Substitutions in a minibinder against a response regulator receiver domain

The target is a response regulator receiver domain-containing protein from the Rhizobium/Agrobacterium group.

Here is the target's sequence: MRILIVEDEPIIALELERIVREEGHQVVGLAATLEQALAHAHRTDAALVDVGLADGASGAVLARRLIDRFQIKVIFITGAPGAIGSGLEGSLDVIAKPFTDDAVRRSLARAVVVP

And here is the 78-residue minibinder we start from: MESIRDLFDRAMELMAEARRSDDPEKRAFGERQRRQAERAGFTRESVMRFARRNGDDGASIRFALRQLIDSLERILRQ

Modelled complex:
């Protein structure tokens, strides 16, 4: 799959990129802001999205746009309970930070099998 | 363009400076970055190896290292 990583903490973004590539997926880019993420949307199959983006935008707002406009599969990564907002429909999975390689790997495997 | 080694070394120097600061907020930020790096196995060797494997001419790694440097410089300037 073509994977977008949306994470404003650069070390975590690189950790996620390593795991994604080790699972045989393509990384289309790293994005730290909403605008950077949207620039990749047209060539993205699934996205790992941190809920707490530093640009003031909610990861949930971004995920809604990715799902609704681009039919991108979204997996949330969050260290902040409640930051997702209640009732966000259509996201595939939620991974708590700190995460393990196995948690990310399992979520990527779900994304592969979902139409 | 600035080499990935030079970017990594600059990021680590800034992180160490933040961790030595008189300001507890700067120290906390630097320590958070250090702990993330330790958890991720983020070393000069691993970053260089990863850059060689990516096949994107190191673009993603340069992007991430520049963002880390910018964040550290910003907090140290305060």
């Amino acid at each position: 799959m073509r994977i977008l990583i949306v994470e404003d903490e650069p070390i975590i973004a690189l950790e996620l990129e390593r795991i994604v590539r080790e699972e045989g997926h393509q990384v289309v880019g790293l994005a730290a802001t909403l605008e950077q993420a949207l620039a990749h949307a047209h060539r993205t199959d699934a996205a790992l999205v941190d809920v707490g983006l530093a640009d003031g935008a909610s990861g949930a707002v971004l995920a809604r746009r990715l799902i609704d406009r681009f039919q991108i599969k979204v997996i949330f990564i969050t260290g902040a309970p409640g930051a997702i907002g209640s009732g966000l429909e259509g996201s595939l999975d939620v991974i708590a930070k700190p995460f393990t390689d196995d948690a990310v790997r399992r979520s990527l495997a779900r994304a592969v099998v979902v139409p | 363009m600035e080499s990935i080694r030079d970017l990594f070394d600059r990021a680590m120097e800034l992180m160490a400076e933040a961790r030595r600061s008189d300001d507890p907020e700067k120290r906390a930020f630097g320590e958070r970055q250090r702990r993330q790096a330790e958890r991720a196995g983020f070393t000069r060797e691993s970053v260089m190896r990863f850059a060689r494997r990516n096949g994107d001419d190191g673009a993603s790694i340069r992007f991430a290292l520049r963002q880390l440097i910018d964040s550290l410089e910003r907090i140290l300037r305060q």

Every structure and every effect on binding that follows is a computer prediction, and none has been measured.

We begin by changing the binder's alanine 40 to proline and phenylalanine 63 to isoleucine, and the variant underperforms the starting design badly in silico. Ala40 rests against the target's Glu15 and Phe63 against its Leu30, but the variant cannot be placed reliably on the target. Proline may disrupt the binder's second helix, though we cannot separate that from the loss of the aromatic ring.

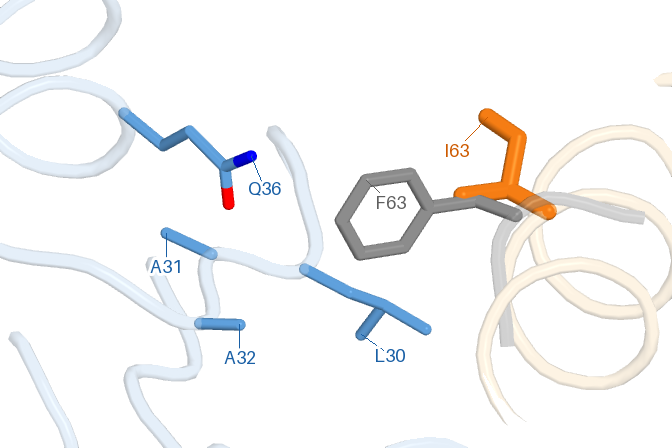
Phenylalanine 63 to isoleucine, with the old side chain gray, the new one orange, and target Leu30, Ala31, Ala32 and Gln36 blue. Only one of the repeated predictions is pictured each time, with dashes for its possible hydrogen bonds; some don't hold up in repeat predictions, and the text doesn't count them.

Back on the starting design, we take glutamine 36 to asparagine and asparagine 54 to glutamate. In silico it is a draw, and we keep neither. The shorter Asn36 still touches the target's Ile11 and Ile12 but loses the hydrogen bond to Glu9. Glu54 gives up hydrogen bonds to target Glu17 and Arg21 and puts a negative charge near Glu17. Meanwhile the binder's Asp56 no longer sits close to that glutamate, which may offset the cost.

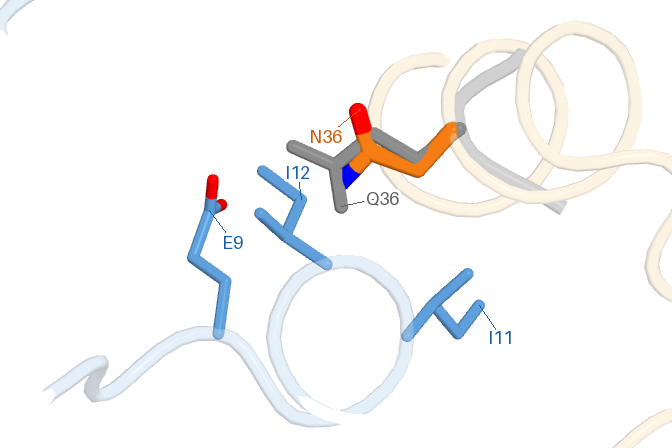
Glutamine 36 to asparagine, beside target Glu9, Ile11 and Ile12.

Next comes glutamine 67 to valine, which roughly matches the starting design in silico. Both side chains lie against the target's Pro10 from the binder's fourth helix, so this contact does not seem to need an amide. We stay with glutamine.

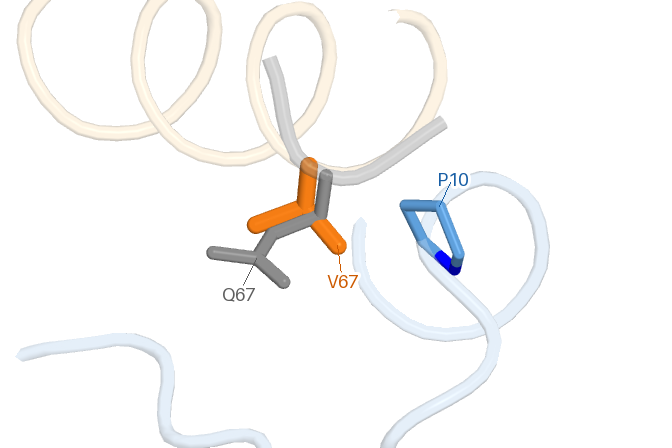
Glutamine 67 to valine, next to target Pro10.

Now take phenylalanine 42 to tyrosine, in a binder loop. This substitution underperforms in silico. The ring still covers the target's Ile11 and Leu14 and adds a hydrogen bond to the backbone of Glu15, while the binder's Ala64 loses touch with target Pro10. Perhaps fitting a hydroxyl into this greasy patch costs more than the bond returns.

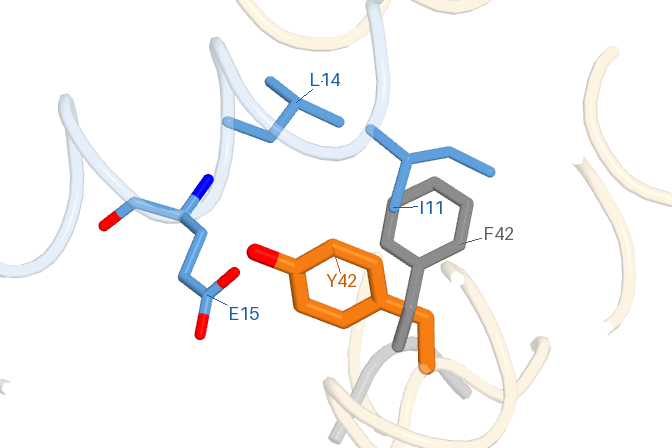
Phenylalanine 42 to tyrosine, with target Ile11, Leu14 and Glu15.

Changing aspartate 56 to lysine together with isoleucine 61 to asparagine also underperforms in silico. In its loop, Lys56 removes a negative charge near the target's Glu17 but finds no lasting partner. On the fourth helix, Asn61 only grazes target Leu14 and Glu17, whereas isoleucine sits against Leu14. Losing that hydrophobic contact is a plausible cause, though the pair does not isolate it.

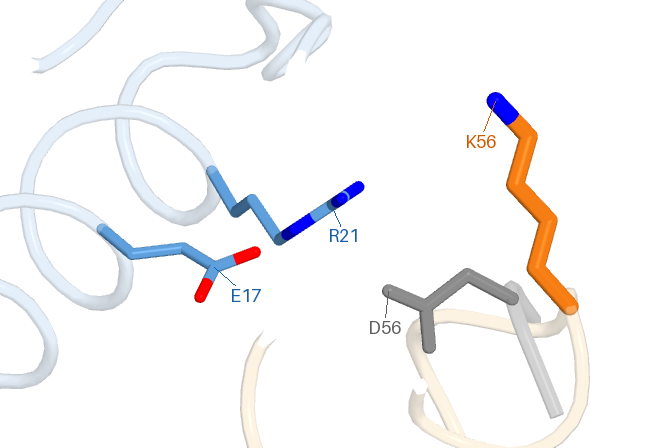
Aspartate 56 to lysine, shown with target Glu17 and Arg21.

The next step combines arginine 39 to glutamine with isoleucine 61 to leucine, and in silico it underperforms the starting design. Arg39 leans from the second helix onto the target's Pro98, while Gln39 merely brushes that proline and nearby residues. Leu61 keeps the contact with target Leu14. Shorter reach at 39, altered branching at 61, or both could be responsible.

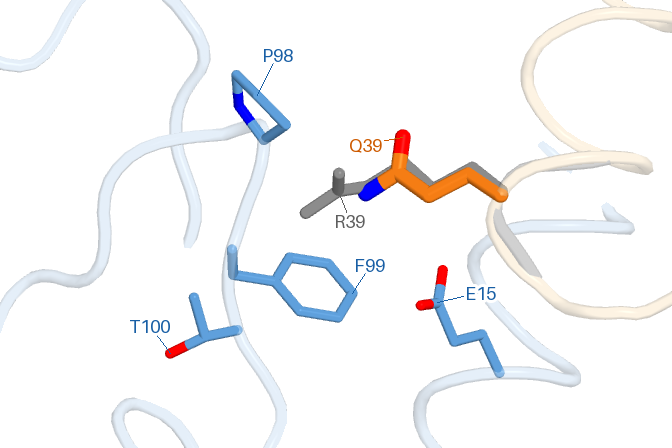
Arginine 39 to glutamine, with target Glu15, Pro98, Phe99 and Thr100.

Suppose we pair arginine 39 to glutamine with leucine 68 to lysine. Again the variant underperforms in silico. Leu68 covers the target's Pro10 and Ile11, but Lys68 hardly reaches Ile11, and Gln39 has no stable contact. The binder shifts: its Phe42 picks up Pro10, while its Arg32 and Gln36 lose their bonds to target Glu9. A charge on this nonpolar patch may be unsettling the whole arrangement.

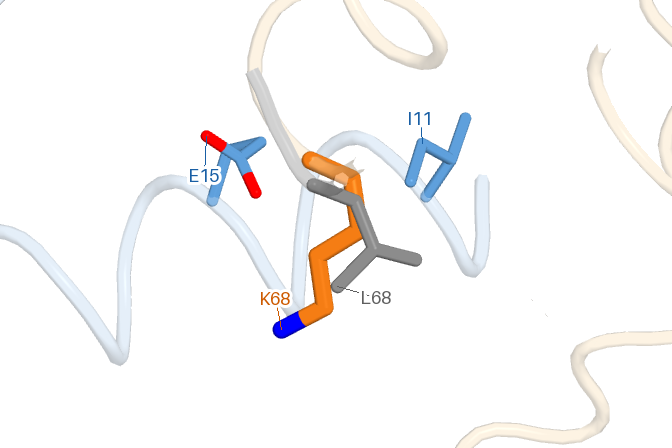
Leucine 68 to lysine near target Ile11 and Glu15, with the old binder laid onto the new pose.

With glutamine 36 to arginine and aspartate 56 to tyrosine, the design underperforms by a wide margin in silico. Beforehand, Gln36 bonds to the target's Glu9 and nestles against Ile11 and Ile12, and Asp56 lies near its Glu17. Afterward there is no trustworthy pose to inspect. Both replacements are bulkier, but we have no contacts to tell us which matters.

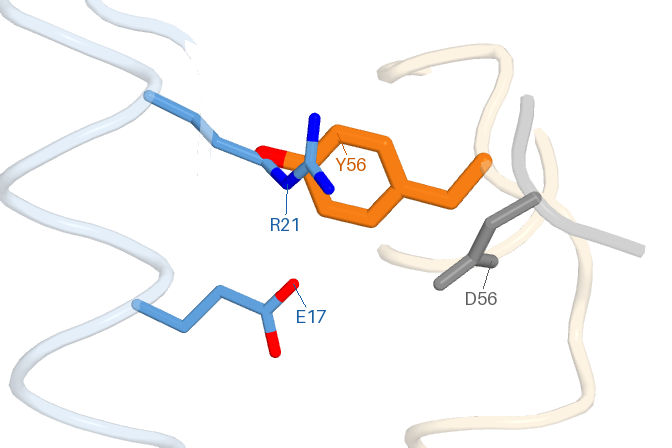
Aspartate 56 to tyrosine near target Glu17 and Arg21, with the variant laid onto the earlier design's pose.

Now we change glutamine 36 to asparagine and serine 71 to glutamine. This pair outperforms the starting design in silico. Asn36 retains the target's Ile11 and Ile12, and this time the hydrogen bond to Glu9 too. Where Ser71 has no regular partner, Gln71 reaches from the fourth helix to bond with the backbone of target Asp8 and lie against Pro10, although the binder's Ala64 leaves that proline. The added reach looks like the explanation, but neither substitution is tested alone. We carry both forward.

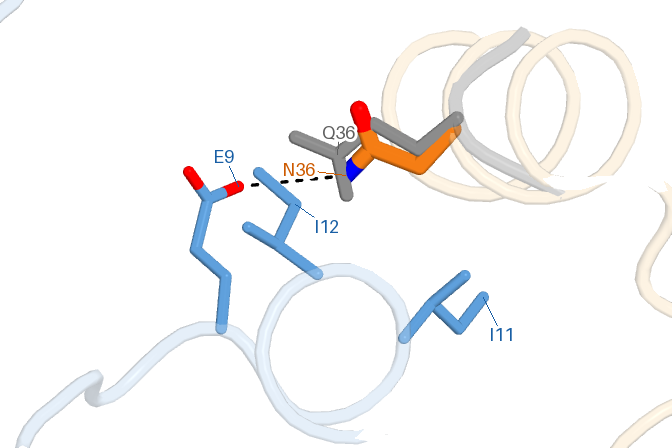
Glutamine 36 to asparagine, with the target's Glu9, Ile11 and Ile12.

On this new background we revisit phenylalanine 42 to tyrosine, which underperforms the best design so far in silico. Tyr42 keeps the target's Ile11 and Leu14 and bonds to the backbone of Leu14 and Glu15, while the binder's Phe50 loses target Arg21. So extra hydrogen bonds need not improve predicted binding, possibly because polar groups must shed water to form them.

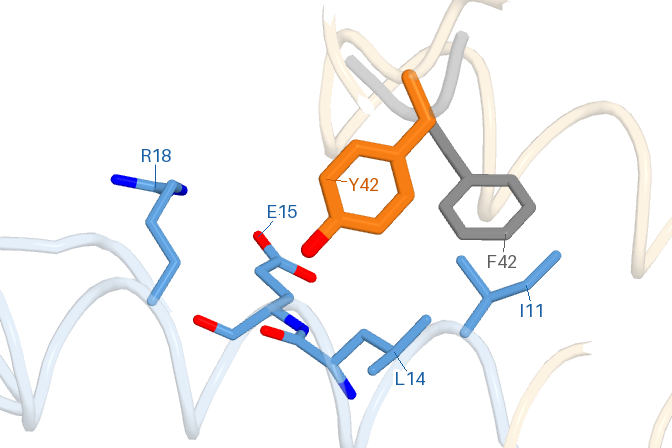
Phenylalanine 42 to tyrosine, among target Ile11, Leu14, Glu15 and Arg18.

What about phenylalanine 50 to glycine, in the third helix? In silico it outperforms the best design so far, and we keep it. The ring lies across the target's Glu17, Arg18 and Arg21, and glycine holds on to none of them. The binder's Asp56 also loses both its unfavorable approach to Glu17 and a salt bridge with Arg21. A hydrophobic ring may be a poor partner for this charged surface, but the contacts alone do not explain the gain.

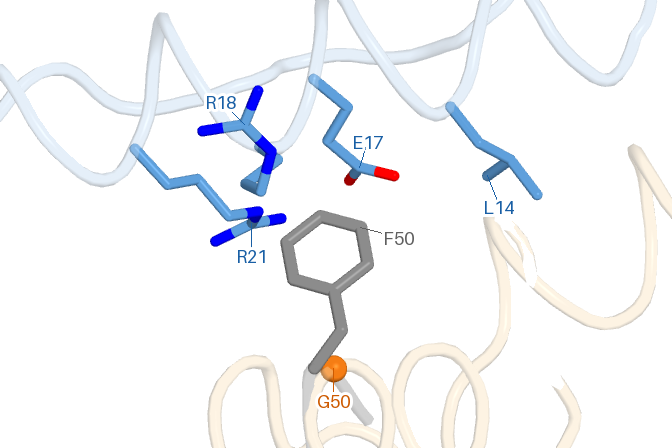
Phenylalanine 50 to glycine, opposite target Leu14, Glu17, Arg18 and Arg21.

From there, isoleucine 61 to valine comes out about level in silico. The smaller side chain only skims the target's Leu14. Elsewhere, the binder's Asn54 gains a backbone hydrogen bond with target Arg21, and its Asp56 again approaches target Glu17. These changes may cancel, and isoleucine stays.

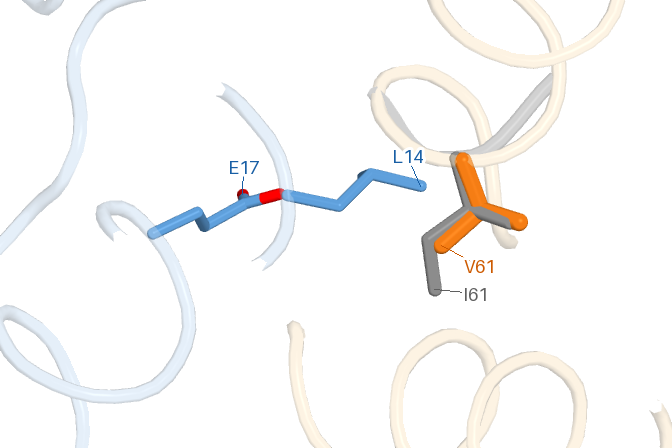
Isoleucine 61 to valine, beside target Leu14 and Glu17.

We then take alanine 40 to arginine and glutamine 71 to glycine, and the result underperforms heavily in silico. Arg40 extends beyond the target's Glu15 to Ile11 and Phe99, bonding to the latter's backbone. Gly71 gives up target Asp8 and Pro10, and may also loosen its helix. Either the new contacts fail to repay that loss, or the arginine is itself a burden.

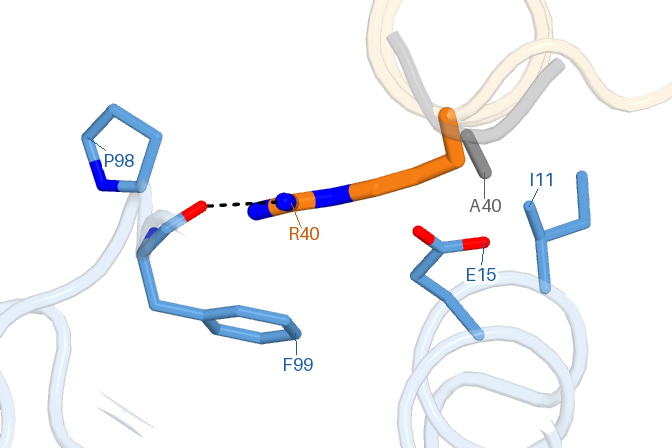
Alanine 40 to arginine, with target Ile11, Glu15, Pro98 and Phe99.

Alanine 40 to leucine, together with alanine 64 to glutamine, greatly underperforms the best design so far in silico. The alanines sit against the target's Glu15 and Leu14 respectively. The variant docks differently, with Leu40 on target Pro10, Ala13, Leu14 and Leu30, and Gln64 over by target Ile12 and Phe99. That suggests the original arrangement lacks room for at least one of the larger side chains.

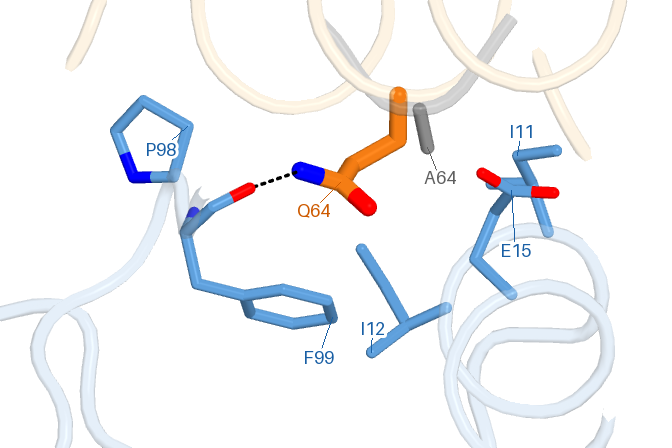
Alanine 64 to glutamine near target Ile11, Ile12 and Phe99, with the old binder laid onto the new pose.

Within the second helix, we change alanine 37 to serine and alanine 40 to valine. Performance in silico is essentially unchanged. Position 37 remains at the fringe of the target's Ile11, Val40 keeps the contact with its Glu15, and the binder's Arg53 now meets target Arg18. Modest growth at 40 appears tolerable, but neither substitution is retained.

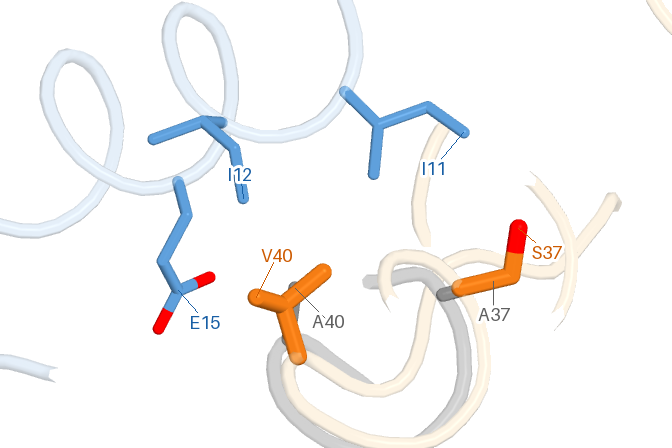
Alanine 37 to serine and alanine 40 to valine, with target Ile11, Ile12 and Glu15.

Next we try arginine 39 to leucine with asparagine 54 to lysine, a combination that underperforms sharply in silico. Leu39 keeps only a glancing contact with the target's Pro98. Asn54 lies against target Arg21 and hydrogen bonds to it, whereas Lys54 settles on nothing. The binder's Arg53 and Asp56 also come near like charges, target Arg21 and Glu17 respectively. Lost contacts and repulsion could both contribute.

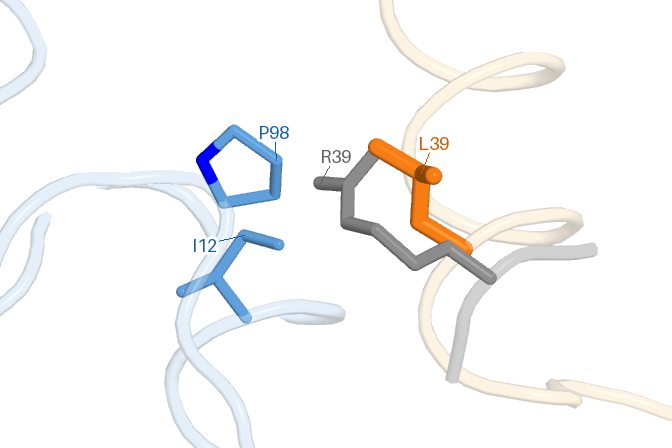
Arginine 39 to leucine, shown with target Ile12 and Pro98.

Now consider isoleucine 61 to leucine by itself. In silico, it underperforms the best design so far. Both residues touch the target's Leu14, so the contacts offer no explanation. Since valine is tolerated here, the position may prefer a side chain that branches close to the backbone.

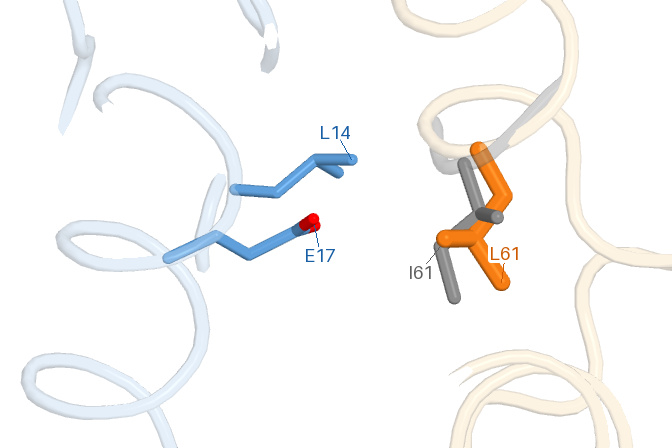
Isoleucine 61 to leucine, next to target Leu14 and Glu17.

When we combine arginine 32 to lysine with phenylalanine 42 to tyrosine, the design underperforms severely in silico. On the second helix, Lys32 preserves the salt bridge to the target's Glu9. Tyr42 again covers target Ile11 and Leu14 and bonds to the backbone of Leu14 and Glu15. The drop exceeds those seen with tyrosine alone, hinting that lysine is an imperfect stand-in for arginine, although the background has changed too.

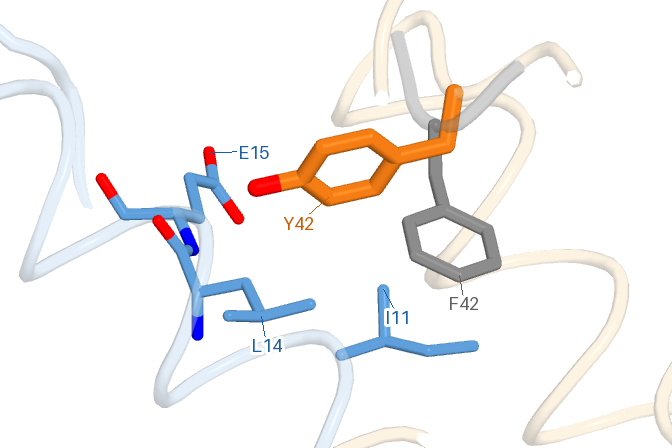
Phenylalanine 42 to tyrosine, against the target's Ile11, Leu14 and Glu15.

The best design overall therefore carries glutamine 36 to asparagine, phenylalanine 50 to glycine and serine 71 to glutamine. It far outperforms the starting design in silico, and its interface is predicted with confidence.

Its sequence is: MESIRDLFDRAMELMAEARRSDDPEKRAFGERQRRNAERAGFTRESVMRGARRNGDDGASIRFALRQLIDQLERILRQ

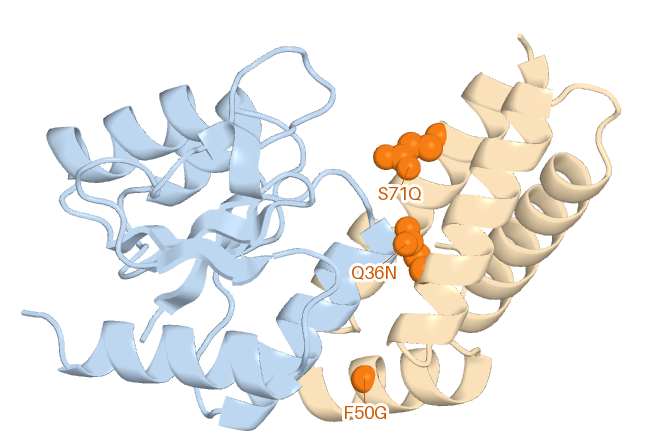
The whole final complex, with the target pale blue, the binder pale orange, and side chains that differ from the start as orange spheres.

So what does this target want? The predictions favor a hydrophobic center over its Pro10, Ile11, Leu14 and Leu30, supplied by the binder's Phe42, Ile61, Phe63, Ala64 and Leu68. Position 42 does better without a hydroxyl, 61 with isoleucine or valine, and 40 with something small.

Around that center, they favor polar side chains that reach a partner. The binder's Arg32 and Asn36 engage target Glu9, Asn54 meets target Arg21, Ser60 meets target Glu17, and Gln71 finds the backbone of target Asp8, while Arg39 rests on target Pro98. At binder position 50, facing a charged stretch, glycine is preferred to phenylalanine.

The predictions argue most directly against tyrosine at 42 and leucine at 61. Less certainly, because these substitutions come in pairs, they also argue against proline at 40, bulky residues at 36, 40 or 64, shorter ones at 39 or 71, lysine at 54, and polar or charged side chains at 61 and 68.